# Nanobody design against a Streptomyces response regulator

The target was a response regulator transcription factor from an unclassified Streptomyces, possibly just one domain of it.

Target sequence: MDVVVASRNMLLLEGLCRLLRDEEDMRIVGAAGTAERALSMVAAEGPDIVVVSSDLGDVAVAAIPERVRAAGSGTRVVVTGAEISPPHVLELVRLGISAYLPVSATHEELKAAMRSVVADSDRVTISLTRDEVRRIYGSEQGSLTRLEVDILGMVAAAMTNGQIASRLSLSEATVKRHLRKIFRRLGAVSRLDAVNKASDAHILV

Starting nanobody, numbered sequentially along the chain: QVQLVESGGGLVQVGGSLRLSCVVSGSISSNYDMGWYRQAPGKRREMVADIKRRGTINYAGSVKGRFTISRDNAKKTSYLQMNNVKPEDTGVYYCRLYDIFPYWGQGTQVTVSS

This is the structural model for those sequences.
């Protein structure tokens, strides 16, 4: 299988490439320090998999599956080395990642997940500890709608409720109602807290 | 610094032969694959041949039976023997190295003339 690897951490990038290159059935066809470079390589090389570390910083991990689909390559998205909250992993799956492996996952687990998702286009692989699974079941957070993600992005851009309402052709009261729902779903106590929690969940950059 | 230097490109008559070489310089592992790609004007870069670290060889259908890839591990060199060349073989030929990271050569021009 042909693999593109992306990580902002150059030591991690080299380590992943070395690990995967040692496998007879794997070949590194691209390595990138940013998501934009990785997506360019996906378009040029048509790899079977792009392995993304969540530390890239220039494109939200949540946005990567759509960007890969836009390239038309059929490339599978595998997320690894991530500090992603377990309740938000299922949202990334809904958005189109094929596998998630936390920083605690072994190298053998990563390679097994890559082989599994390449062999079966309907396969999704998630590696979680028992404690991480418990946090999923204990969370009240649901998936945010596209409108709610858009509103949250405008909050992160320091827009007022009035500015958001004007841009979306909604009343200010309607925007406030959406924000109360967003804050409840994120468990946030302020606008800043909501932006930070959304960034930690890789919904925002 | 890993560098790939292609040589042996040039003008060749239809039905003729040409041998391309690619020498790798710099620090690389003992476990690497090598390949050759080509790009005709206005077309995408396409695979021509590769040779894996364990000796498995693959060819593009358009060159099977005419081209031969080989490698000399002691010299860190890949060879592409091009026999019975056709006008369609005209293009820039790039060496590719698959080590821990992938690398490209600068390319060498091959022009097939009648």
């Amino acid at each position: 299988m042909d693999v593109v690897v992306a990580s902002r951490n150059m030591l991690l990038l080299e380590g992943l490439c070395r690990l995967l290159r040692d496998e007879e059935d794997m070949r590194i066809v691209g390595a990138a320090g940013t998501a934009e470079r990785a997506l360019s390589m996906v378009a040029a090389e048509g790899p079977d998999i792009v392995v993304v570390s969540s530390d890239l910083g220039d494109v939200a991990v949540a946005a990567i599956p759509e960007r890969v689909r836009a390239a038309g390559s059929g490339t599978r998205v595998v997320v690894t080395g991530a500090e992603i909250s377990p309740p938000h992993v299922l949202e990334l799956v809904r958005l189109g990642i094929s596998a998630y492996l936390p920083v605690s996952a072994t190298h053998e687990e990563l390679k097994a997940a890559m082989r599994s998702v390449v062999a079966d286009s309907d396969r999704v692989t998630i590696s979680l500890t028992r404690d991480e699974v418990r946090r999923i079941y204990g969370s009240e957070q649901g998936s945010l709608t596209r409108l709610e993600v858009d509103i949250l992005g405008m909050v992160a851009a320091a827009m007022t409720n009035g500015q958001i309402a004007s841009r979306l052709s909604l009343s200010e009261a309607t925007v406030k109602r959406h924000l109360r729902k967003i804050f409840r779903r994120l468990g946030a106590v302020s606008r800043l807290d909501a932006v930070n929690k959304a960034s930690d969940a890789h919904i925002l950059v | 610094q890993v560098q790939l230097v292609e040589s042996g490109g040039g003008l060749v008559q239809v039905g003729g032969s040409l041998r391309l070489s690619c020498v790798v310089s710099g620090s690389i592992s003992s476990n690497y694959d090598m390949g050759w790609y080509r790009q005709a004007p206005g077309k995408r870069r396409e695979m021509v041949a590769d040779i894996k670290r364990r000796g498995t060889i693959n060819y593009a259908g358009s060159v099977k039976g005419r081209f031969t890839i080989s490698r000399d591990n002691a010299k860190k060199t890949s060879y592409l023997q091009m026999n019975n060349v056709k006008p369609e073989d005209t293009g820039v030929y790039y060496c590719r190295l698959y080590d821990i990271f992938p690398y490209w050569g600068q390319g060498t021009q091959v022009t097939v003339s009648s």

All structures and outcomes here were computed rather than measured, and real binding may differ.

1. The first candidate, K52R/N58Q in the nanobody's CDR2, outperformed the starting design in silico. Arginine at position 52 sat close to the like charge of target R27, just as lysine had, and neither asparagine nor glutamine at position 58 made a steady contact. The contacts therefore did not explain the gain, and neither change could be credited alone. This candidate became the incumbent.

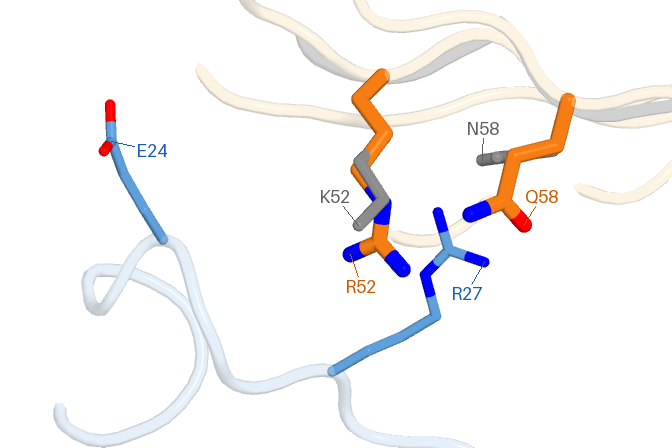
K52R/N58Q near target E24 and R27, with old side chains in gray, new ones in orange and target residues in blue. Here and below, any dashes link polar atoms that lie close in one sampled model; the description keeps to bonds found in a majority of the models.

2. With R96G in CDR3, predicted affinity fell sharply. The arginine had donated a hydrogen bond to the backbone of target V29 and formed a salt bridge with target E45. With glycine, the model could not place the nanobody reliably. Removing the whole side chain takes away bulk as well as charge and makes the backbone more flexible, so this candidate did not show which property mattered. The incumbent was kept.

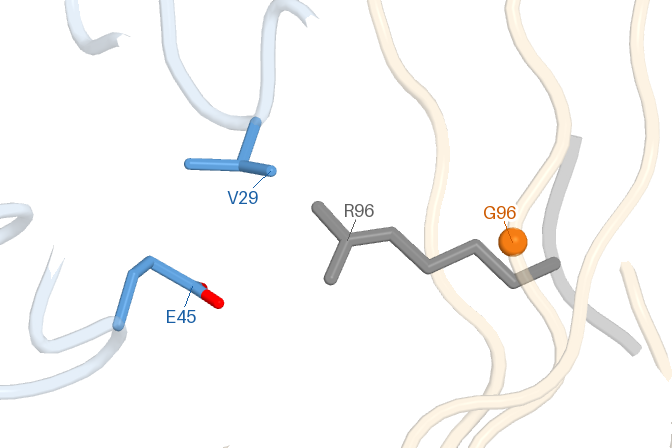
R96G with target V29 and E45.

3. P102Y, also in CDR3, was predicted to be very damaging. The proline had rested against target I28 and V29, and no dependable binding mode emerged once it was replaced. Proline offers a compact nonpolar surface and restrains the loop that carries it. A much larger tyrosine may have crowded this stretch of the target or let the loop lose its shape, and the change was dropped.

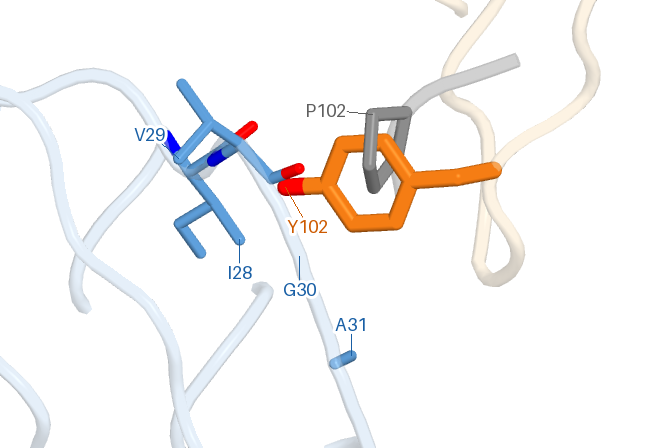
P102Y beside target I28, V29, G30 and A31.

4. The CDR3 change I100W underperformed by a wide margin in silico. Isoleucine had lain against C17 and R18 on a target helix, whereas the tryptophan candidate had no well-defined position on the target. Both side chains are hydrophobic, which suggests that the broad, rigid indole ring was the wrong size or shape for this surface. Isoleucine stayed.

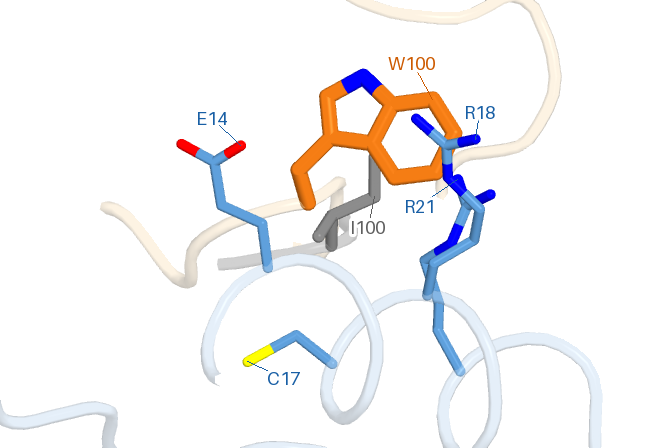
I100W with target E14, C17, R18 and R21.

5. D33E in CDR1 was predicted to improve binding. Like the aspartate before it, the glutamate lay against target R27 and formed a salt bridge with it. The differences appeared nearby. The backbone of nanobody I51 gained a hydrogen bond to target R27, and nanobody R52 now leaned on that arginine and paired with target D2, although nanobody P102 lost touch with target I28. The extra methylene may have allowed CDR2 to settle more favorably while preserving the charge pair. The candidate became the incumbent, carrying K52R/N58Q with it.

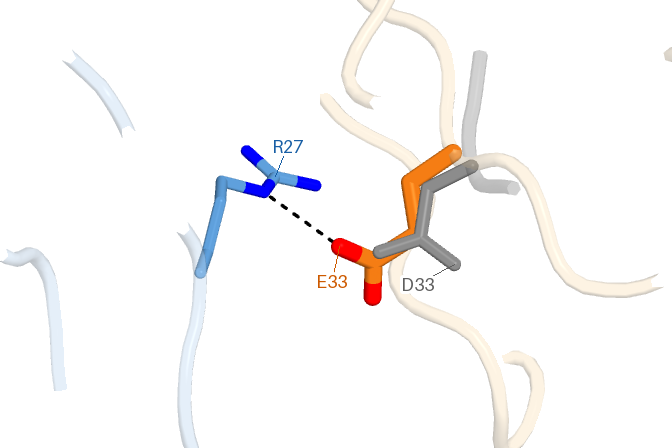
D33E next to target R27.

6. Y98I in CDR3 was predicted to impair binding severely. In the incumbent, the tyrosine covered target R27 and V29, and its backbone formed a hydrogen bond with target R21. The isoleucine candidate could not be docked with any certainty. Isoleucine branches close to the backbone and has no polar group, and either feature might have suited this position poorly. It was not carried forward.

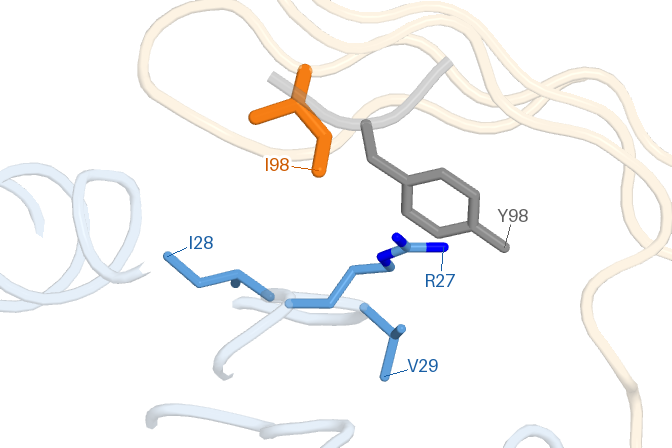
Y98I with target R27, I28 and V29.

7. Predicted affinity dropped steeply with D50W in CDR2. The aspartate had formed a salt bridge with target R27, and the model found no convincing complex for the tryptophan candidate. The change removed a negative charge beside that arginine and put a large ring in its place, so lost attraction and crowding were both plausible causes. The incumbent stood.

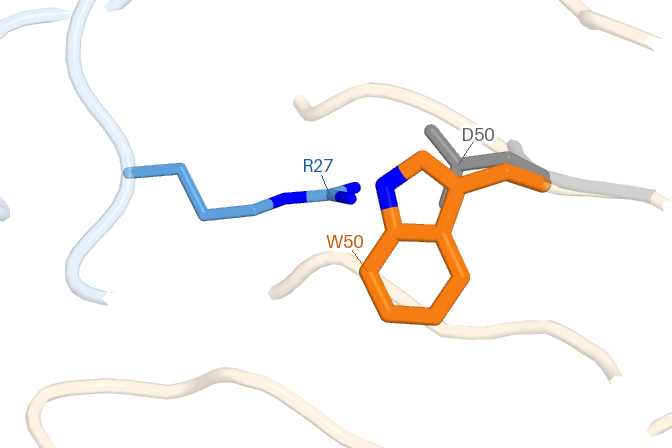
D50W near target R27, with the variant laid onto the earlier design's pose.

8. E33Y in CDR1 was predicted to be very harmful. Glutamate had supplied both close packing and a salt bridge to target R27, and with tyrosine the nanobody's placement became uncertain. An aromatic ring can stack against arginine, but in this design it apparently could not stand in for the acid. Glutamate was retained.

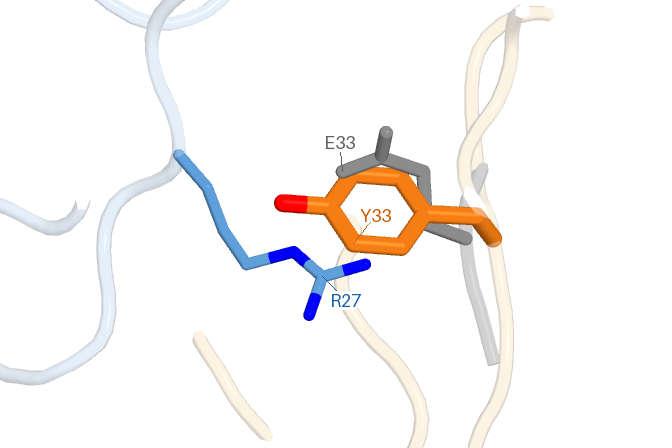
E33Y near target R27, with the variant superposed on the earlier design's pose.

9. R96L in CDR3 was predicted to be tolerated, leaving the design about level with the incumbent. The hydrogen bond to the backbone of target V29 and the salt bridge with target E45 disappeared, and leucine only grazed target I28 and V29. The nanobody also shifted. Its framework residue Y37 gained a hydrogen bond to target D2 and settled against target D2 and V29, while its E33 and I51 lost their hold on target R27. The new contacts may have offset the losses. Set beside R96G, this suggested that position 96 needed a side chain of some size more than a positive charge. With no clear gain, the incumbent kept its arginine.

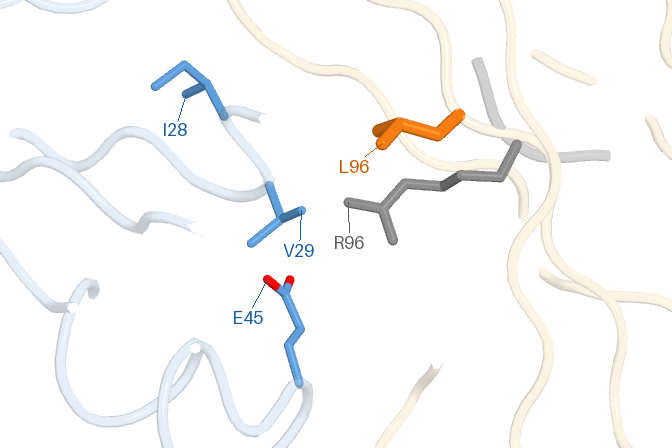
R96L with target I28, V29 and E45.

10. Y32R/D99L, spanning CDR1 and CDR3, underperformed badly in silico. Nanobody Y32 had only brushed target R21, but D99 had engaged that residue through a salt bridge and a backbone hydrogen bond. No reliable complex was obtained with the pair. Adding a positive charge and removing a negative one could have made the surface facing target R21 less welcoming, although the damage could not be assigned to either change. Both were dropped.

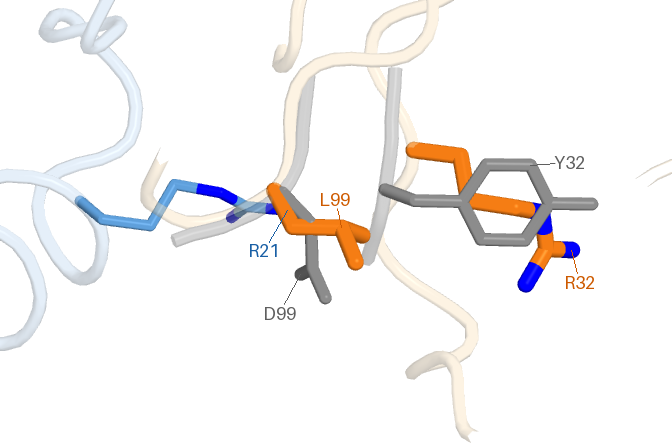
Y32R/D99L near target R21, with the variant laid onto the earlier design's pose.

11. D50Y in CDR2 was predicted to be highly damaging. The salt bridge from the aspartate to target R27 was again removed, and again the model settled on no trustworthy arrangement. Tyrosine's hydroxyl apparently did little to compensate. The results for both aromatic residues pointed to a preference for a small acid here, though size and charge were never varied separately. The incumbent was unchanged.

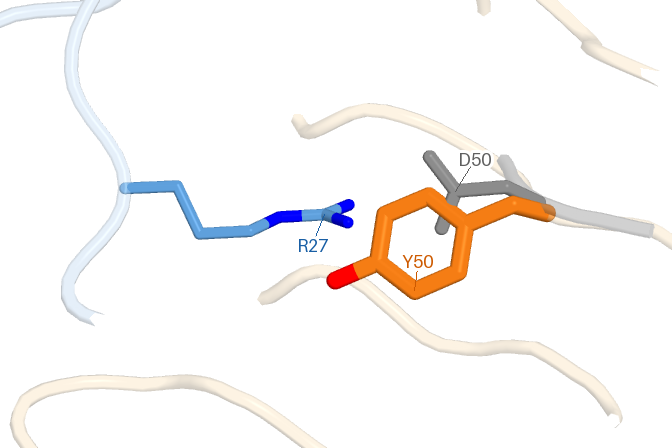
D50Y near target R27, with the variant overlaid on the earlier design's pose.

12. With Y98Q in CDR3, predicted affinity rose. Where tyrosine had contacted target R21, R27 and V29, glutamine lay against target I28, and the nanobody moved on the target. As with R96L, its framework Y37 formed a hydrogen bond with target D2 and pressed against target D2 and V29. Nanobody E33 lost its salt bridge and packing with target R27, and nanobody N31 lost its backbone hydrogen bond to target R21. The aromatic ring was thus dispensable in the model. A slim, flexible, polar side chain may have permitted a better overall fit in a way that isoleucine did not. This candidate became the incumbent.

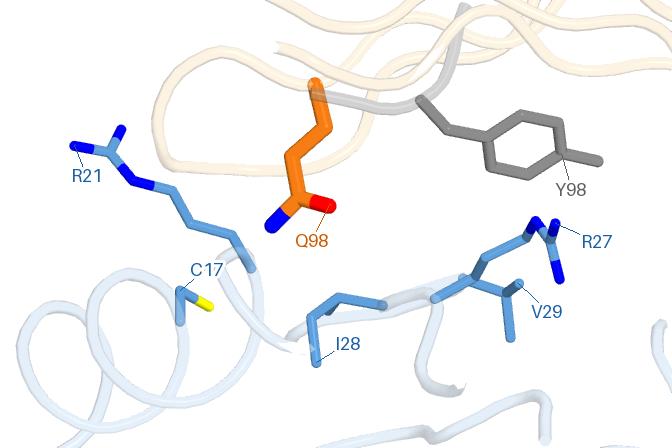
Y98Q with target C17, R21, R27, I28 and V29.

13. E33Y/R96M, in CDR1 and CDR3, was predicted to impair binding. In the shifted incumbent, E33 only skimmed target R21, and R96 formed a hydrogen bond with the backbone of target I28. The new tyrosine lay against target R27, while methionine made only glancing contact with target I28 and V29. Nanobody Y37 left target D2 for a hydrogen bond to target R27, and nanobody Q58 lost its own hydrogen bond to that arginine. The setback was milder than with E33Y alone earlier, perhaps because E33 no longer held a salt bridge, but the effects of the two changes could not be separated. Neither was kept.

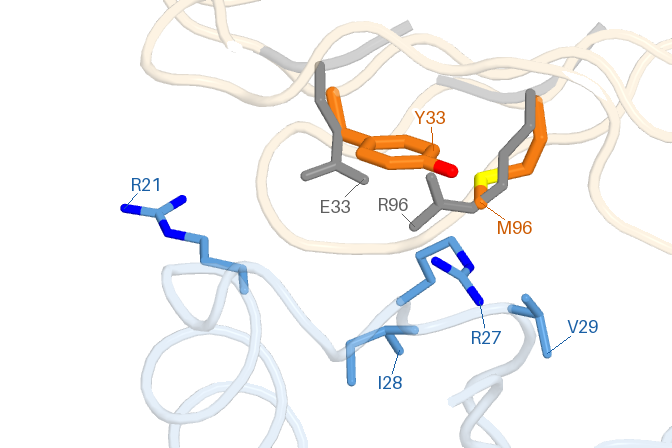
E33Y/R96M with target R21, R27, I28 and V29.

14. The CDR3 pair F101V/P102I fell far short of the incumbent in silico. Phenylalanine had covered L13, E14 and C17 on the target helix, and proline had lain along target I28, V29, G30 and A31. The candidate yielded no credible docked structure. Although both replacements were hydrophobic, valine has much less reach than phenylalanine and isoleucine lacks proline's backbone restraint. Either could have spoiled the fit, and the incumbent was retained.

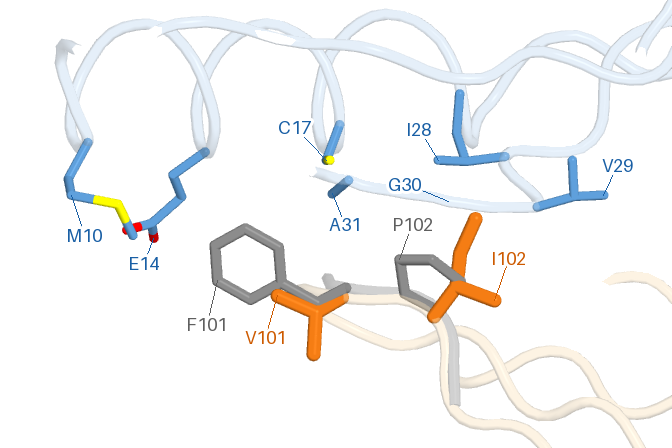
F101V/P102I with target M10, E14, C17, I28, V29, G30 and A31, the variant laid onto the earlier design's pose.

15. D99N in CDR3 was predicted to be harmless, with no clear advantage. Aspartate and asparagine made the same backbone hydrogen bond to target R21. The earlier salt bridge was already absent from the incumbent, which probably explains why removing the charge mattered so little. The incumbent kept its aspartate.

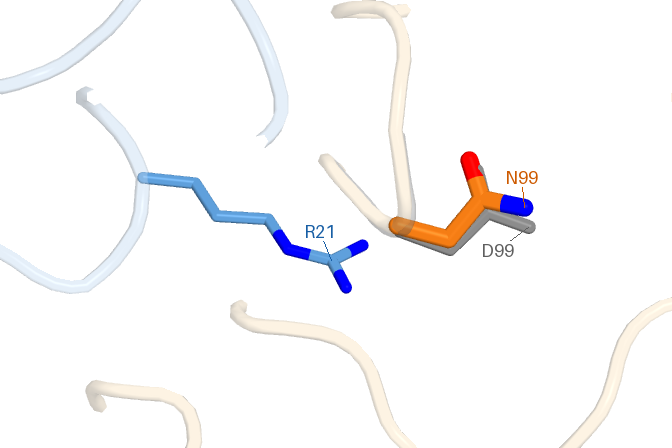
D99N beside target R21.

The best design was candidate 12, which carried D33E/K52R/N58Q/Y98Q. It far outperformed the starting nanobody in silico, and its interface was modelled with confidence.

Final sequence: QVQLVESGGGLVQVGGSLRLSCVVSGSISSNYEMGWYRQAPGKRREMVADIRRRGTIQYAGSVKGRFTISRDNAKKTSYLQMNNVKPEDTGVYYCRLQDIFPYWGQGTQVTVSS

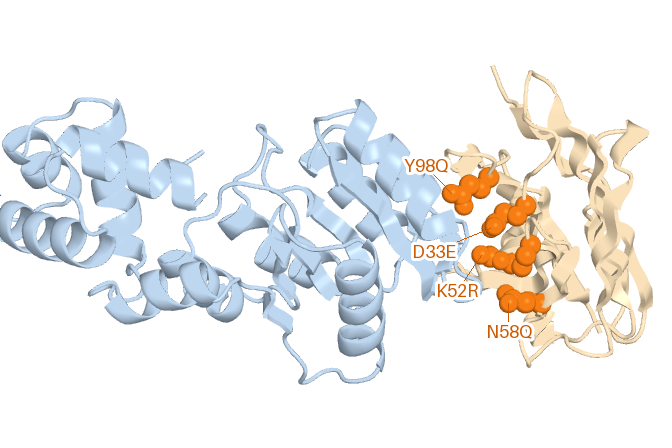
The final complex, with the target in pale blue, the nanobody in pale orange and the side chains that differ from the start as orange spheres.

The predictions favored a closely fitted nonpolar stretch of CDR3 against the target's helix and neighboring strand. Nanobody I100 lay on target E14 and R18, F101 on target L13, E14 and C17, and P102 along target I28 to A31. Every candidate that altered this stretch fared much worse, so the model favored keeping a medium aliphatic residue, an aromatic ring and a proline, in that order.

Around target R27, the predictions favored a small acid at nanobody position 50, supported by hydrogen bonds from Q58 to target R27 and the E24 backbone, and from R52 to the backbone of target E23 and M26. Glutamate was preferred at position 33, although its salt bridge did not survive the later shift. The nanobody framework also took part, with Y37 on target D2, R27 and V29, M47 on target R27, W104 on target V29 and R44 paired with target D48. These framework positions were never varied.

Elsewhere in CDR3, the model favored glutamine at position 98 against target I28 and a substantial side chain at position 96, where arginine reached the target backbone and leucine did about as well in an earlier design. Position 99 accepted aspartate or asparagine beside target R21. The predictions argued against aromatic rings at positions 33 and 50, tryptophan at 100, tyrosine at 102, glycine at 96 and isoleucine at 98.